Redesigning an antibody against MntR

The target is MntR, a manganese-responsive transcriptional regulator from Pseudomonadota. Its site combines a largely acidic helical surface with a short loop and strands bearing arginine and phenylalanine.

Target sequence: MTSPTLPQPPAPDERAGEDTQAARHASARAGRASAVLEDYVELIDDLLREHGEARPTDLARRLGVSHATAIKSIARLKALNLAHSRPYRGVFLTPEGHALADKVRTRHRVVVDLLKAVGVPPDVAESDAEGLEHHVSDATLEAFANFLRRG

Starting antibody Fv: VH: EVQLVESGGGLVQPGGSLRLSCAASGFTFSDYQIHWVRQAPGKGLEWVASIYSPSDKTSYADSVKGRFTISADTSKNTAYLQMNSLRAEDTAVYYCARSFYYESRFLGKSSFTYIDYWGQGTLVTVSS VL: DIQMTQSPSSLSASVGDRVTITCRASQSINYNLAWYQQKPGKAPKLLIYSADLLQSGVPSRFSGSRSGTDFTLTISSLQPEDFATYYCQQYYGLPFTFGQGTKVEIK

Structure prediction before any mutation:
Amino acid sequence: MTSPTLPQPPAPDERAGEDTQAARHASARAGRASAVLEDYVELIDDLLREHGEARPTDLARRLGVSHATAIKSIARLKALNLAHSRPYRGVFLTPEGHALADKVRTRHRVVVDLLKAVGVPPDVAESDAEGLEHHVSDATLEAFANFLRRG
Amino acid sequence: EVQLVESGGGLVQPGGSLRLSCAASGFTFSDYQIHWVRQAPGKGLEWVASIYSPSDKTSYADSVKGRFTISADTSKNTAYLQMNSLRAEDTAVYYCARSFYYESRFLGKSSFTYIDYWGQGTLVTVSS
Amino acid sequence: DIQMTQSPSSLSASVGDRVTITCRASQSINYNLAWYQQKPGKAPKLLIYSADLLQSGVPSRFSGSRSGTDFTLTISSLQPEDFATYYCQQYYGLPFTFGQGTKVEIK
Repeated sequence: MTSPTLPQPPAPDERAGEDTQAARHASARAGRASAVLEDYVELIDDLLREHGEARPTDLARRLGVSHATAIKSIARLKALNLAHSRPYRGVFLTPEGHALADKVRTRHRVVVDLLKAVGVPPDVAESDAEGLEHHVSDATLEAFANFLRRG
Repeated sequence: EVQLVESGGGLVQPGGSLRLSCAASGFTFSDYQIHWVRQAPGKGLEWVASIYSPSDKTSYADSVKGRFTISADTSKNTAYLQMNSLRAEDTAVYYCARSFYYESRFLGKSSFTYIDYWGQGTLVTVSS
Repeated sequence: DIQMTQSPSSLSASVGDRVTITCRASQSINYNLAWYQQKPGKAPKLLIYSADLLQSGVPSRFSGSRSGTDFTLTISSLQPEDFATYYCQQYYGLPFTFGQGTKVEIK
């Protein structure tokens, strides 16, 4: 024993256990926050396509949140380089925001189609996809898509 | 590379029928609405019909309702326009065109979007 | 039906000129207006969507604007390849309708 007198750090299993559980809770909270921002990105894109403009008041109304909450979420999107504003035109997506909107839509379709393929009724498949899709990995989505192509 | 290739145009007598085809490639067919837009010689553009094939959602201009039927075969990435009871005023170049289509889960309705790609067109001539 | 009144029906201009084409909707259509370019014997090509958004690959000399139900396509410095007929189109509601067209001739 060349170094028996040094204080040892806490046992890795005990600290890893606490850190891993805390990391899982933090990851779950971050996942829910990311899901909310993904909803904003998709809705902004939908409003731009449907009405030619996306206003904070429309975002708040359709997401069932306060105007203040919508403003904070838009500011978060801007900080993440997913959105920007134009005076008198409202909120727009950056190229990164558009890519995320496209990813979210594609993910939604794949998840819904998989659920239907395994026998879930269409209305239930849409609702369940909303809760599930934000937590599905890219690898799982690819597997779902491959299964759907086989038939 | 996006392609929309129309075929089936030609000369036909009044009261006759033709079937136009629009073969699509280079994009996911089920993401798009397909339109037929026509242009009479020396005239402007007139929308004729539209289809979103996954839900068989169709729309027609009043001038062609009851005479024209739009359809699609998603497995062949092809849209069709069956034209019956043809009249001289149906003489035109018929363009196949596409618009991105998405039923918003937030807005609860189909979106009307702009045409982002047009085929080369096929000429239909209705004359005696 | 939503009528789209486009003007002028034709114009002649020199290379380098600023060209303005207008289109008026018979009712509010929000920003649901597109501009297309059609060269002789060719299919239309999208230039502008949502009234003022430039389609990918379209030169920045093209721009669009909206004031109420009045819409404008501007070519800031006309080039020889801009000889064409231009159409506006509303996609706010069915039936989709087009303006009558504006033929731009290069002097």

Antibody residues are marked HC (heavy chain) or LC (light chain) and numbered sequentially along each chain. Unmarked residues belong to MntR. All structures and changes in binding described here come from computation, not measurement.

1. What do HC T113S and LC Y92K do to the starting design? Prediction: The pair is expected to be helpful, and both changes are kept. HC 113, in CDR-H3, makes no lasting contact as either residue. The lysine in CDR-L3 just reaches H51, whereas the tyrosine had no steady partner, and HC Y102 stops resting against target R105. A positive charge may suit this acidic site, but the contacts explain little.

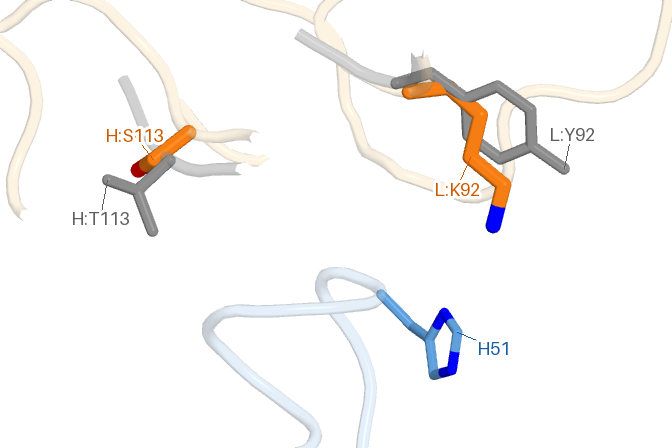
LC Y92K and HC T113S are shown with H51, with old side chains gray, new ones orange and target residues blue. In every panel, a dashed line is a polar contact in that particular model; some don't hold up in repeat predictions, and the text doesn't count them.

2. How does a variant with HC L107G and LC N32G fare? Prediction: It is expected to be a weaker binder than the best design so far. The CDR-H3 leucine lies against D46, L47, E50 and R62, while glycine only grazes R62. In CDR-L1, the asparagine's hydrogen bond to the E50 backbone disappears. Either loss could be responsible.

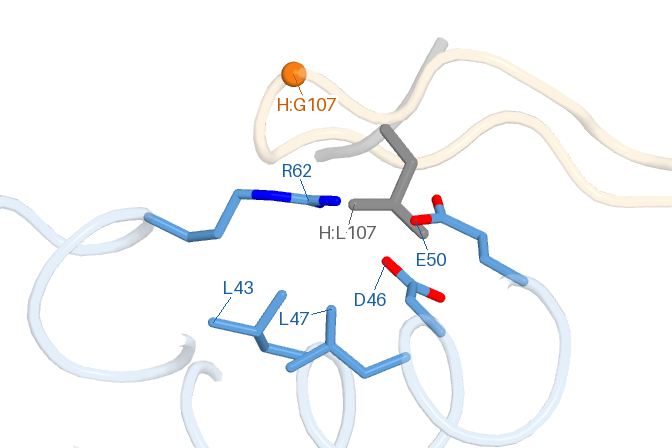
HC L107G is shown with L43, D46, L47, E50 and R62.

3. What follows from HC S104P with LC L53M? Prediction: The computed effect is strongly negative. The CDR-H3 serine hydrogen-bonds to D46, and the CDR-L2 leucine rests against F92. The variant cannot be placed reliably, so its contacts are unknown. Proline removes the hydroxyl and constrains the backbone, though the more flexible methionine may also contribute.

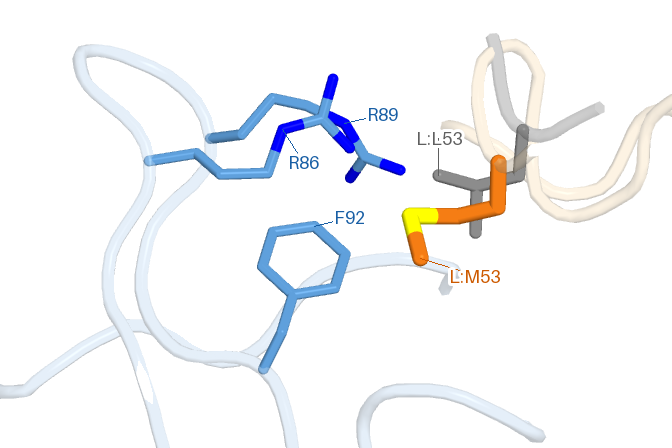
LC L53M is shown with R86, R89 and F92.

4. What if CDR-H3 receives HC Y102F and HC R105L? Prediction: This is expected to be very harmful. HC Y102 leans on R49, while HC R105 forms salt bridges with D39, E42 and E130. No dependable structure emerges. Leucine's inability to pair with those acids is a likely cause, although the tyrosine's hydroxyl is lost too.

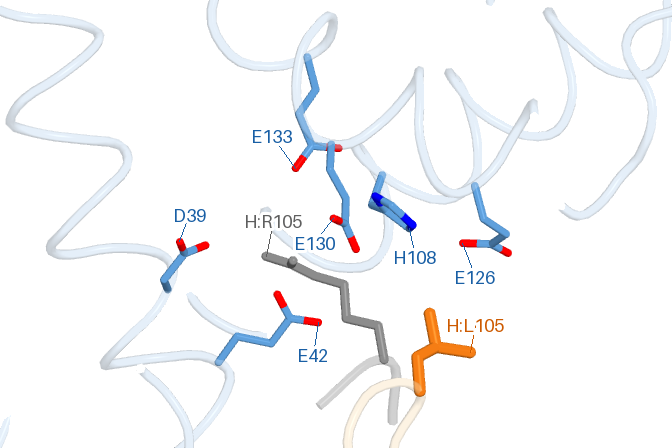
HC R105L is overlaid on the earlier pose with D39, E42, H108, E126, E130 and E133.

5. How do HC R105Y and LC D52K affect binding? Prediction: A much weaker binder is expected. Its position on the target is uncertain, but both changes remove complementary charges. Tyrosine cannot replace the arginine's salt bridges, and lysine puts a positive charge where the CDR-L2 aspartate pairs with R86 and R89.

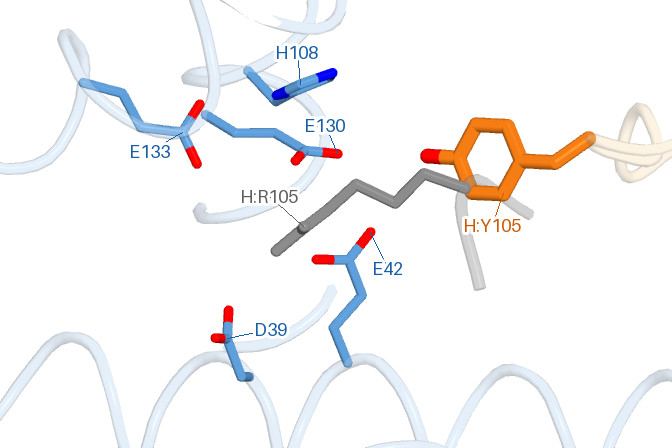
HC R105Y is overlaid on the earlier pose with D39, E42, H108, E130 and E133.

6. What happens when HC R105Y comes with HC S104N? Prediction: The modelled effect is strongly negative, with no trustworthy pose. The charge facing the acidic cluster is again missing, and asparagine may fit against D46 less well than the smaller serine. Their shares cannot be separated.

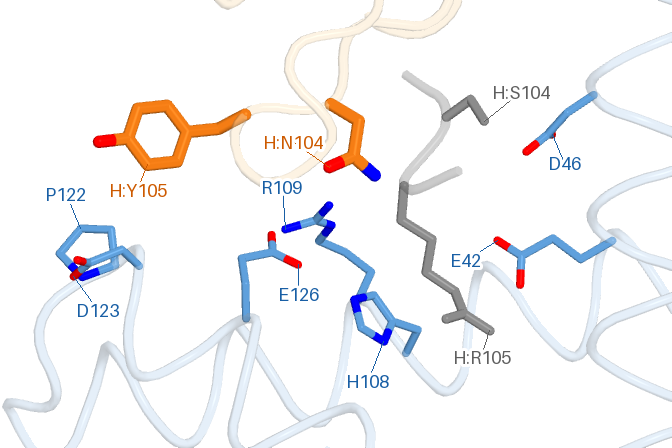
HC R105Y and HC S104N are overlaid on the earlier pose, with target residues including E42, D46 and H108.

7. What comes of HC P54K with HC S111I? Prediction: The variant is expected to be a stronger binder and becomes the best design so far. Neither old residue has a steady contact at this stage. The CDR-H3 isoleucine now lies against R49 and E50, plausibly covering their hydrocarbon portions, and HC Y102 gains hydrogen bonds to D46 and target R105. These gains may outweigh placing the CDR-H2 lysine near the similarly charged R109 and losing some LC contact with R89.

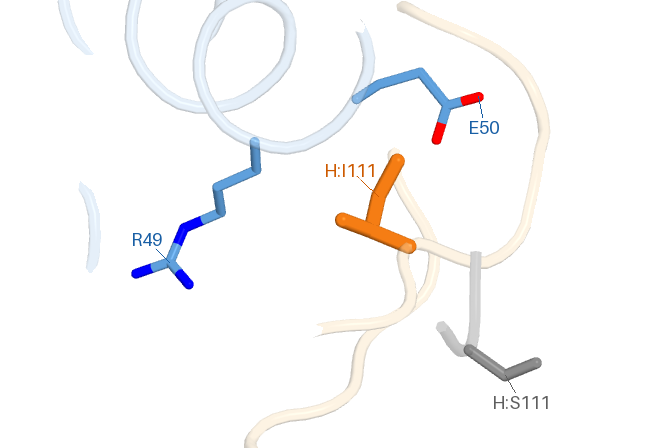
HC S111I is shown with R49 and E50, the old binder overlaid on the new pose.

8. What results from the reversion HC K54P together with HC Y102L? Prediction: The pair is predicted to be very harmful. The binding arrangement is unresolved. Proline removes the charge near R109, while leucine cannot supply the tyrosine's ring or hydroxyl. Disrupting the hydrogen bonds to D46 and target R105 is a plausible cost.

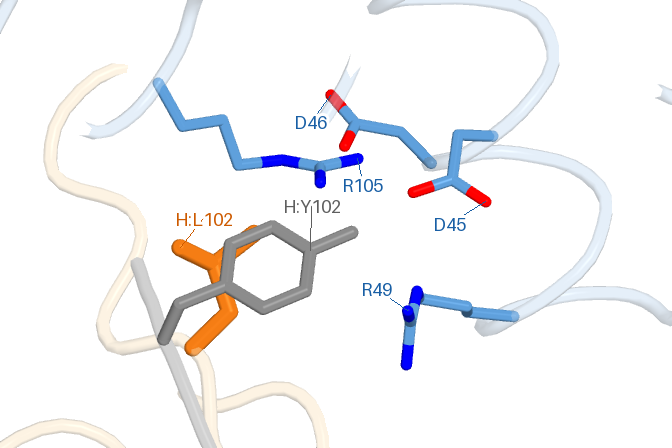
HC Y102L is overlaid on the earlier pose with D45, D46, R49 and target R105.

9. How does the design respond to HC F106G and LC N30S? Prediction: Far weaker binding is expected. The CDR-H3 phenylalanine sits against D39, E42, L43 and L63, whereas glycine merely brushes D46 and R62. LC 30, in CDR-L1, contacts H51 either way. The loss of a ring covering the target's leucines is therefore the likelier explanation.

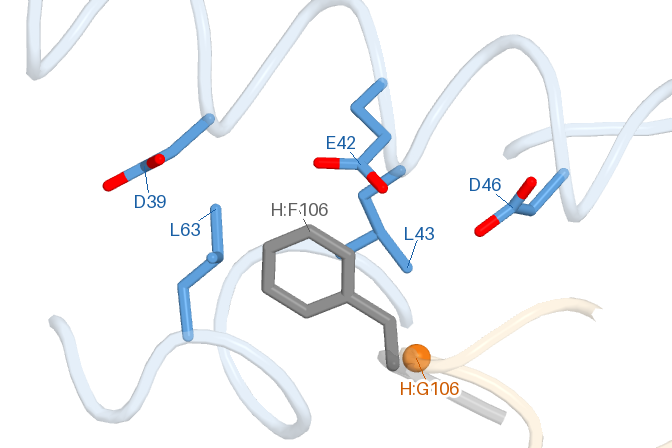
HC F106G is shown with D39, E42, L43, D46 and L63.

10. What if tyrosine and arginine trade places through HC Y102R and HC R105Y? Prediction: The swap has a large negative predicted effect. The new arginine forms salt bridges with D45 and D46 but lies near the positive target residues R49 and R105. The new tyrosine only rests against E130, and the bridges to D39, E42, E130 and E133 are gone. Net charge is unchanged, which suggests that placement matters.

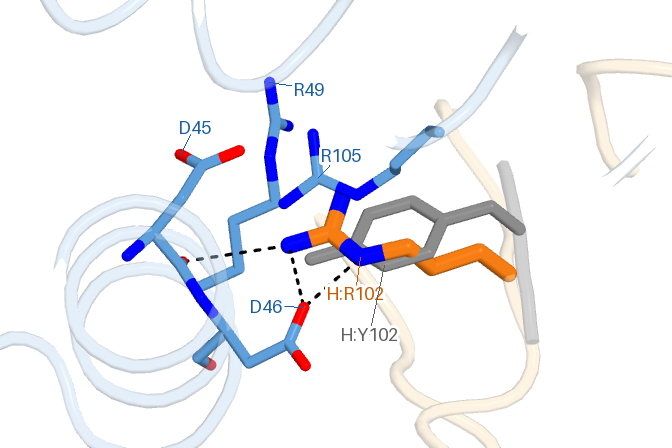
HC Y102R is shown with D45, D46, R49 and target R105.

11. What is the effect of HC S104D plus LC D52E? Prediction: They are expected to be very harmful, and no reliable complex results. Aspartate probably repels D46, the serine's hydrogen-bond partner. Glutamate retains the charge that pairs with R89, but its extra length could disturb that bridge.

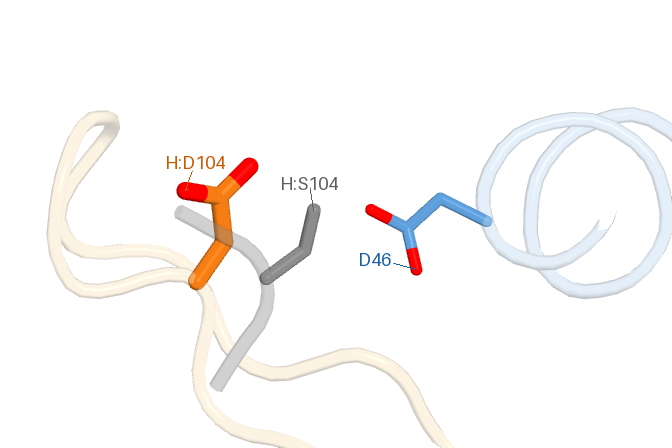
HC S104D is overlaid on the earlier pose with D46.

12. Where do HC S110D and LC Y31F lead? Prediction: The variant is expected to be a weaker binder. HC 110, in CDR-H3, skims E50 before and after, so aspartate may bring some repulsion. The CDR-L1 ring keeps G52 and R89 and adds E53, but lacks its hydroxyl. The contacts show no clear cause.

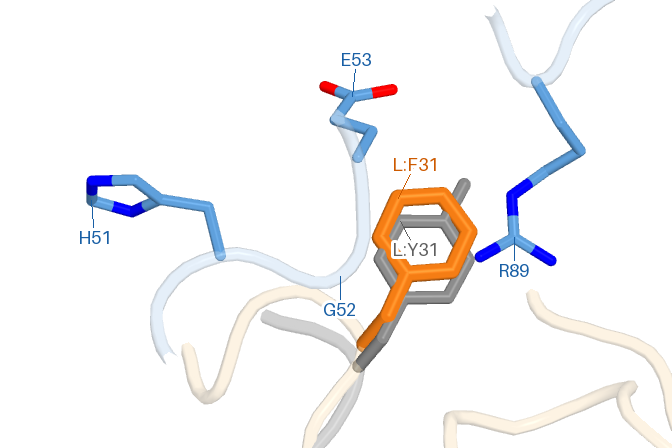
LC Y31F is shown with H51, G52, E53 and R89.

13. How does HC K54P fare alongside LC N30G? Prediction: The computed effect is negative. Proline has no steady target contact, and glycine gives up the asparagine's contact with H51. Any relief from removing the lysine near R109 appears insufficient, and the lysine may even be useful.

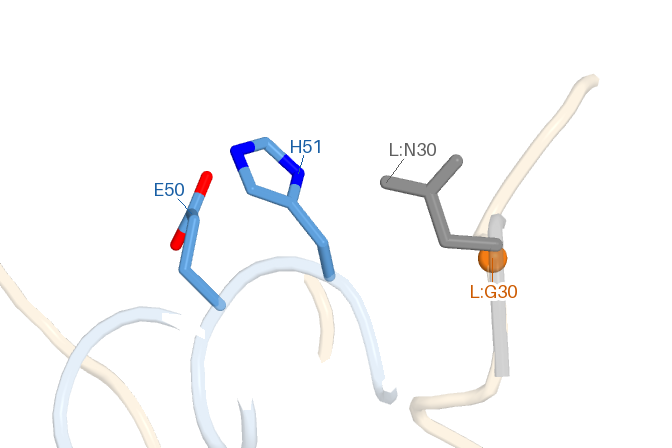
LC N30G is shown with E50 and H51.

14. What about HC K54T with LC L53F? Prediction: This combination is predicted to be very harmful. Threonine makes no lasting contact. Phenylalanine keeps the leucine's contact with F92 and reaches R86, while LC S50 loses its hydrogen bond to R89. The larger ring may unsettle CDR-L2, but these contacts hardly explain so large a drop.

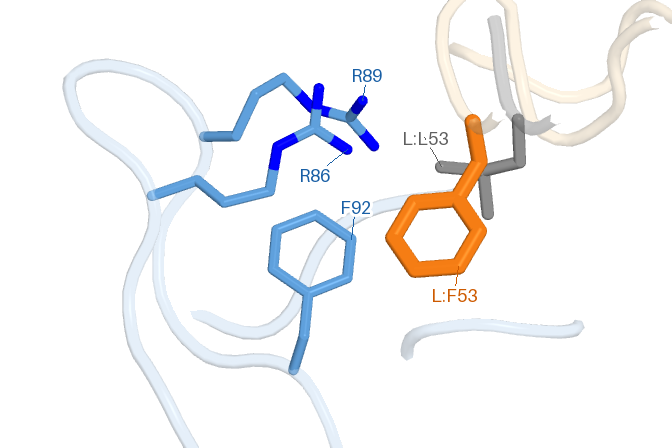
LC L53F is shown with R86, R89 and F92.

15. What do HC Y102D and HC F106H bring? Prediction: Binding is expected to be much weaker, and the variant has no credible pose. Aspartate introduces an acid where tyrosine bonds to D46, and histidine offers a more polar ring where phenylalanine meets L43 and L63. Both are plausible mismatches.

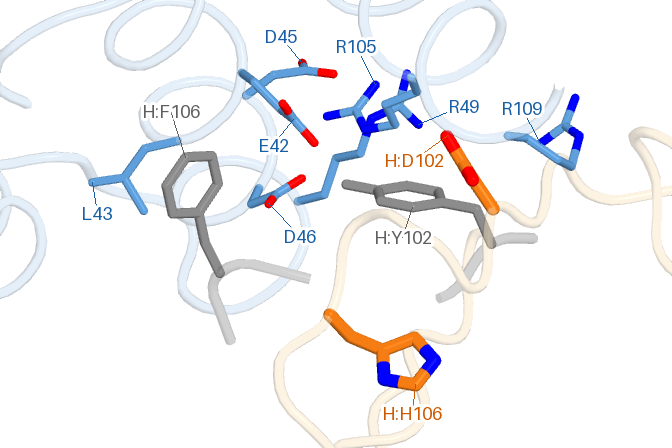
HC F106H and HC Y102D are overlaid on the earlier pose, with target residues including E42, L43, D46 and R49.

16. How do HC D31Y and LC Y31T compare with the best design so far? Prediction: They are expected to be harmless, with no clear benefit, and are not kept. The pose shifts. In CDR-H1, tyrosine replaces an unengaged aspartate, meets R109 and V110, and hydrogen-bonds to D113, which also pairs with HC K54. The threonine leaves G52 and R89 and only grazes L48 and R49, while CDR-H3 loses some of its packing. Gains and losses seem to cancel.

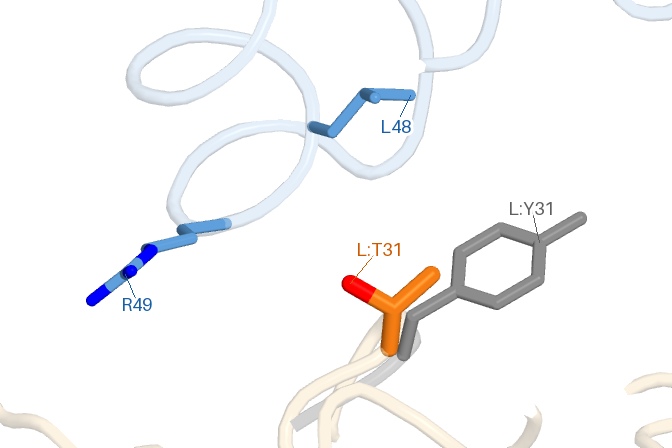
LC Y31T is shown with L48 and R49, the old binder overlaid on the new pose.

17. What happens with HC F100A and LC N30H? Prediction: The pair is predicted to be harmful. Alanine scarcely reaches R49, against which the CDR-H3 phenylalanine rests, while histidine maintains contact with H51. HC Y102 gains a hydrogen bond to R49 and HC I111 reaches D46, but LC S50 loses its bond to R89. The missing ring may account for the decline.

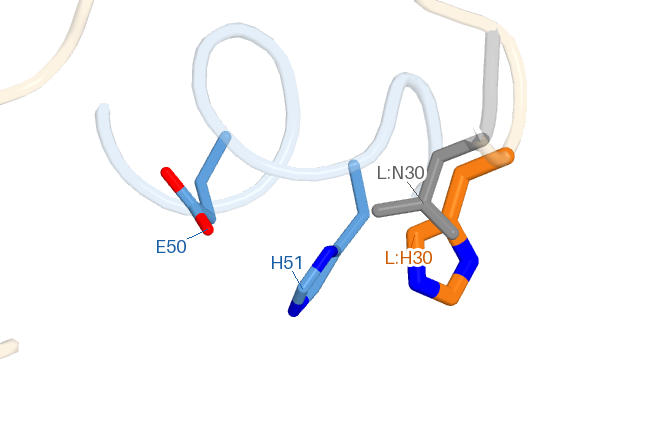
LC N30H is shown with E50 and H51.

The best design overall is variant 7, carrying HC P54K, HC S111I, HC T113S and LC Y92K. It is expected to be a much stronger binder than the start, with moderate confidence in its modelled interface.

Final sequence: VH: EVQLVESGGGLVQPGGSLRLSCAASGFTFSDYQIHWVRQAPGKGLEWVASIYSKSDKTSYADSVKGRFTISADTSKNTAYLQMNSLRAEDTAVYYCARSFYYESRFLGKSIFSYIDYWGQGTLVTVSS VL: DIQMTQSPSSLSASVGDRVTITCRASQSINYNLAWYQQKPGKAPKLLIYSADLLQSGVPSRFSGSRSGTDFTLTISSLQPEDFATYYCQQYKGLPFTFGQGTKVEIK

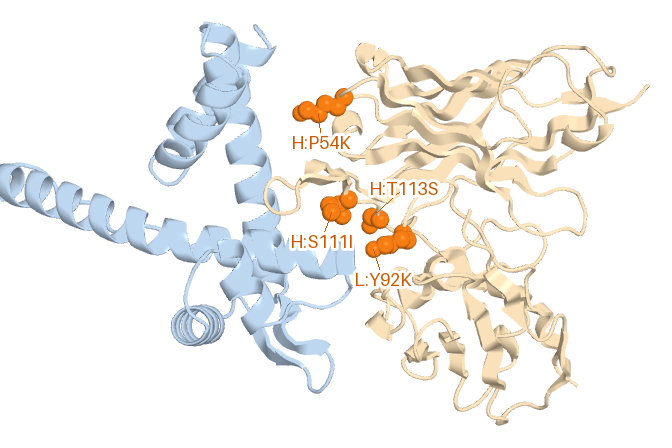
The whole final complex shows the target in pale blue, the binder in pale orange and the changed side chains as orange spheres.

The predictions favor an interface carried by CDR-H3, although the changes come in pairs and each residue's role is an inference. They favor arginine at HC 105 facing D39, E42, E130 and E133, phenylalanine at HC 106 over L43 and L63, and leucine at HC 107 beside L47. Around D46 they favor neutral hydrogen-bonding groups, namely tyrosine at HC 102 and serine at HC 104. Hydrophobic bulk at HC 100 and HC 111 appears to suit R49, while lysines at HC 109 and LC 92 pair with E50 in the final model.

Along the target's loop and strands, the favored design keeps a side chain at LC 30 that reaches H51, tyrosine at LC 31, asparagine at LC 32, aspartate at LC 52 opposite R89 and leucine at LC 53 against F92. The predictions argue against trimming packed side chains to glycine or alanine, placing acids beside D46 or E50, and taking the arginine away from the acidic cluster.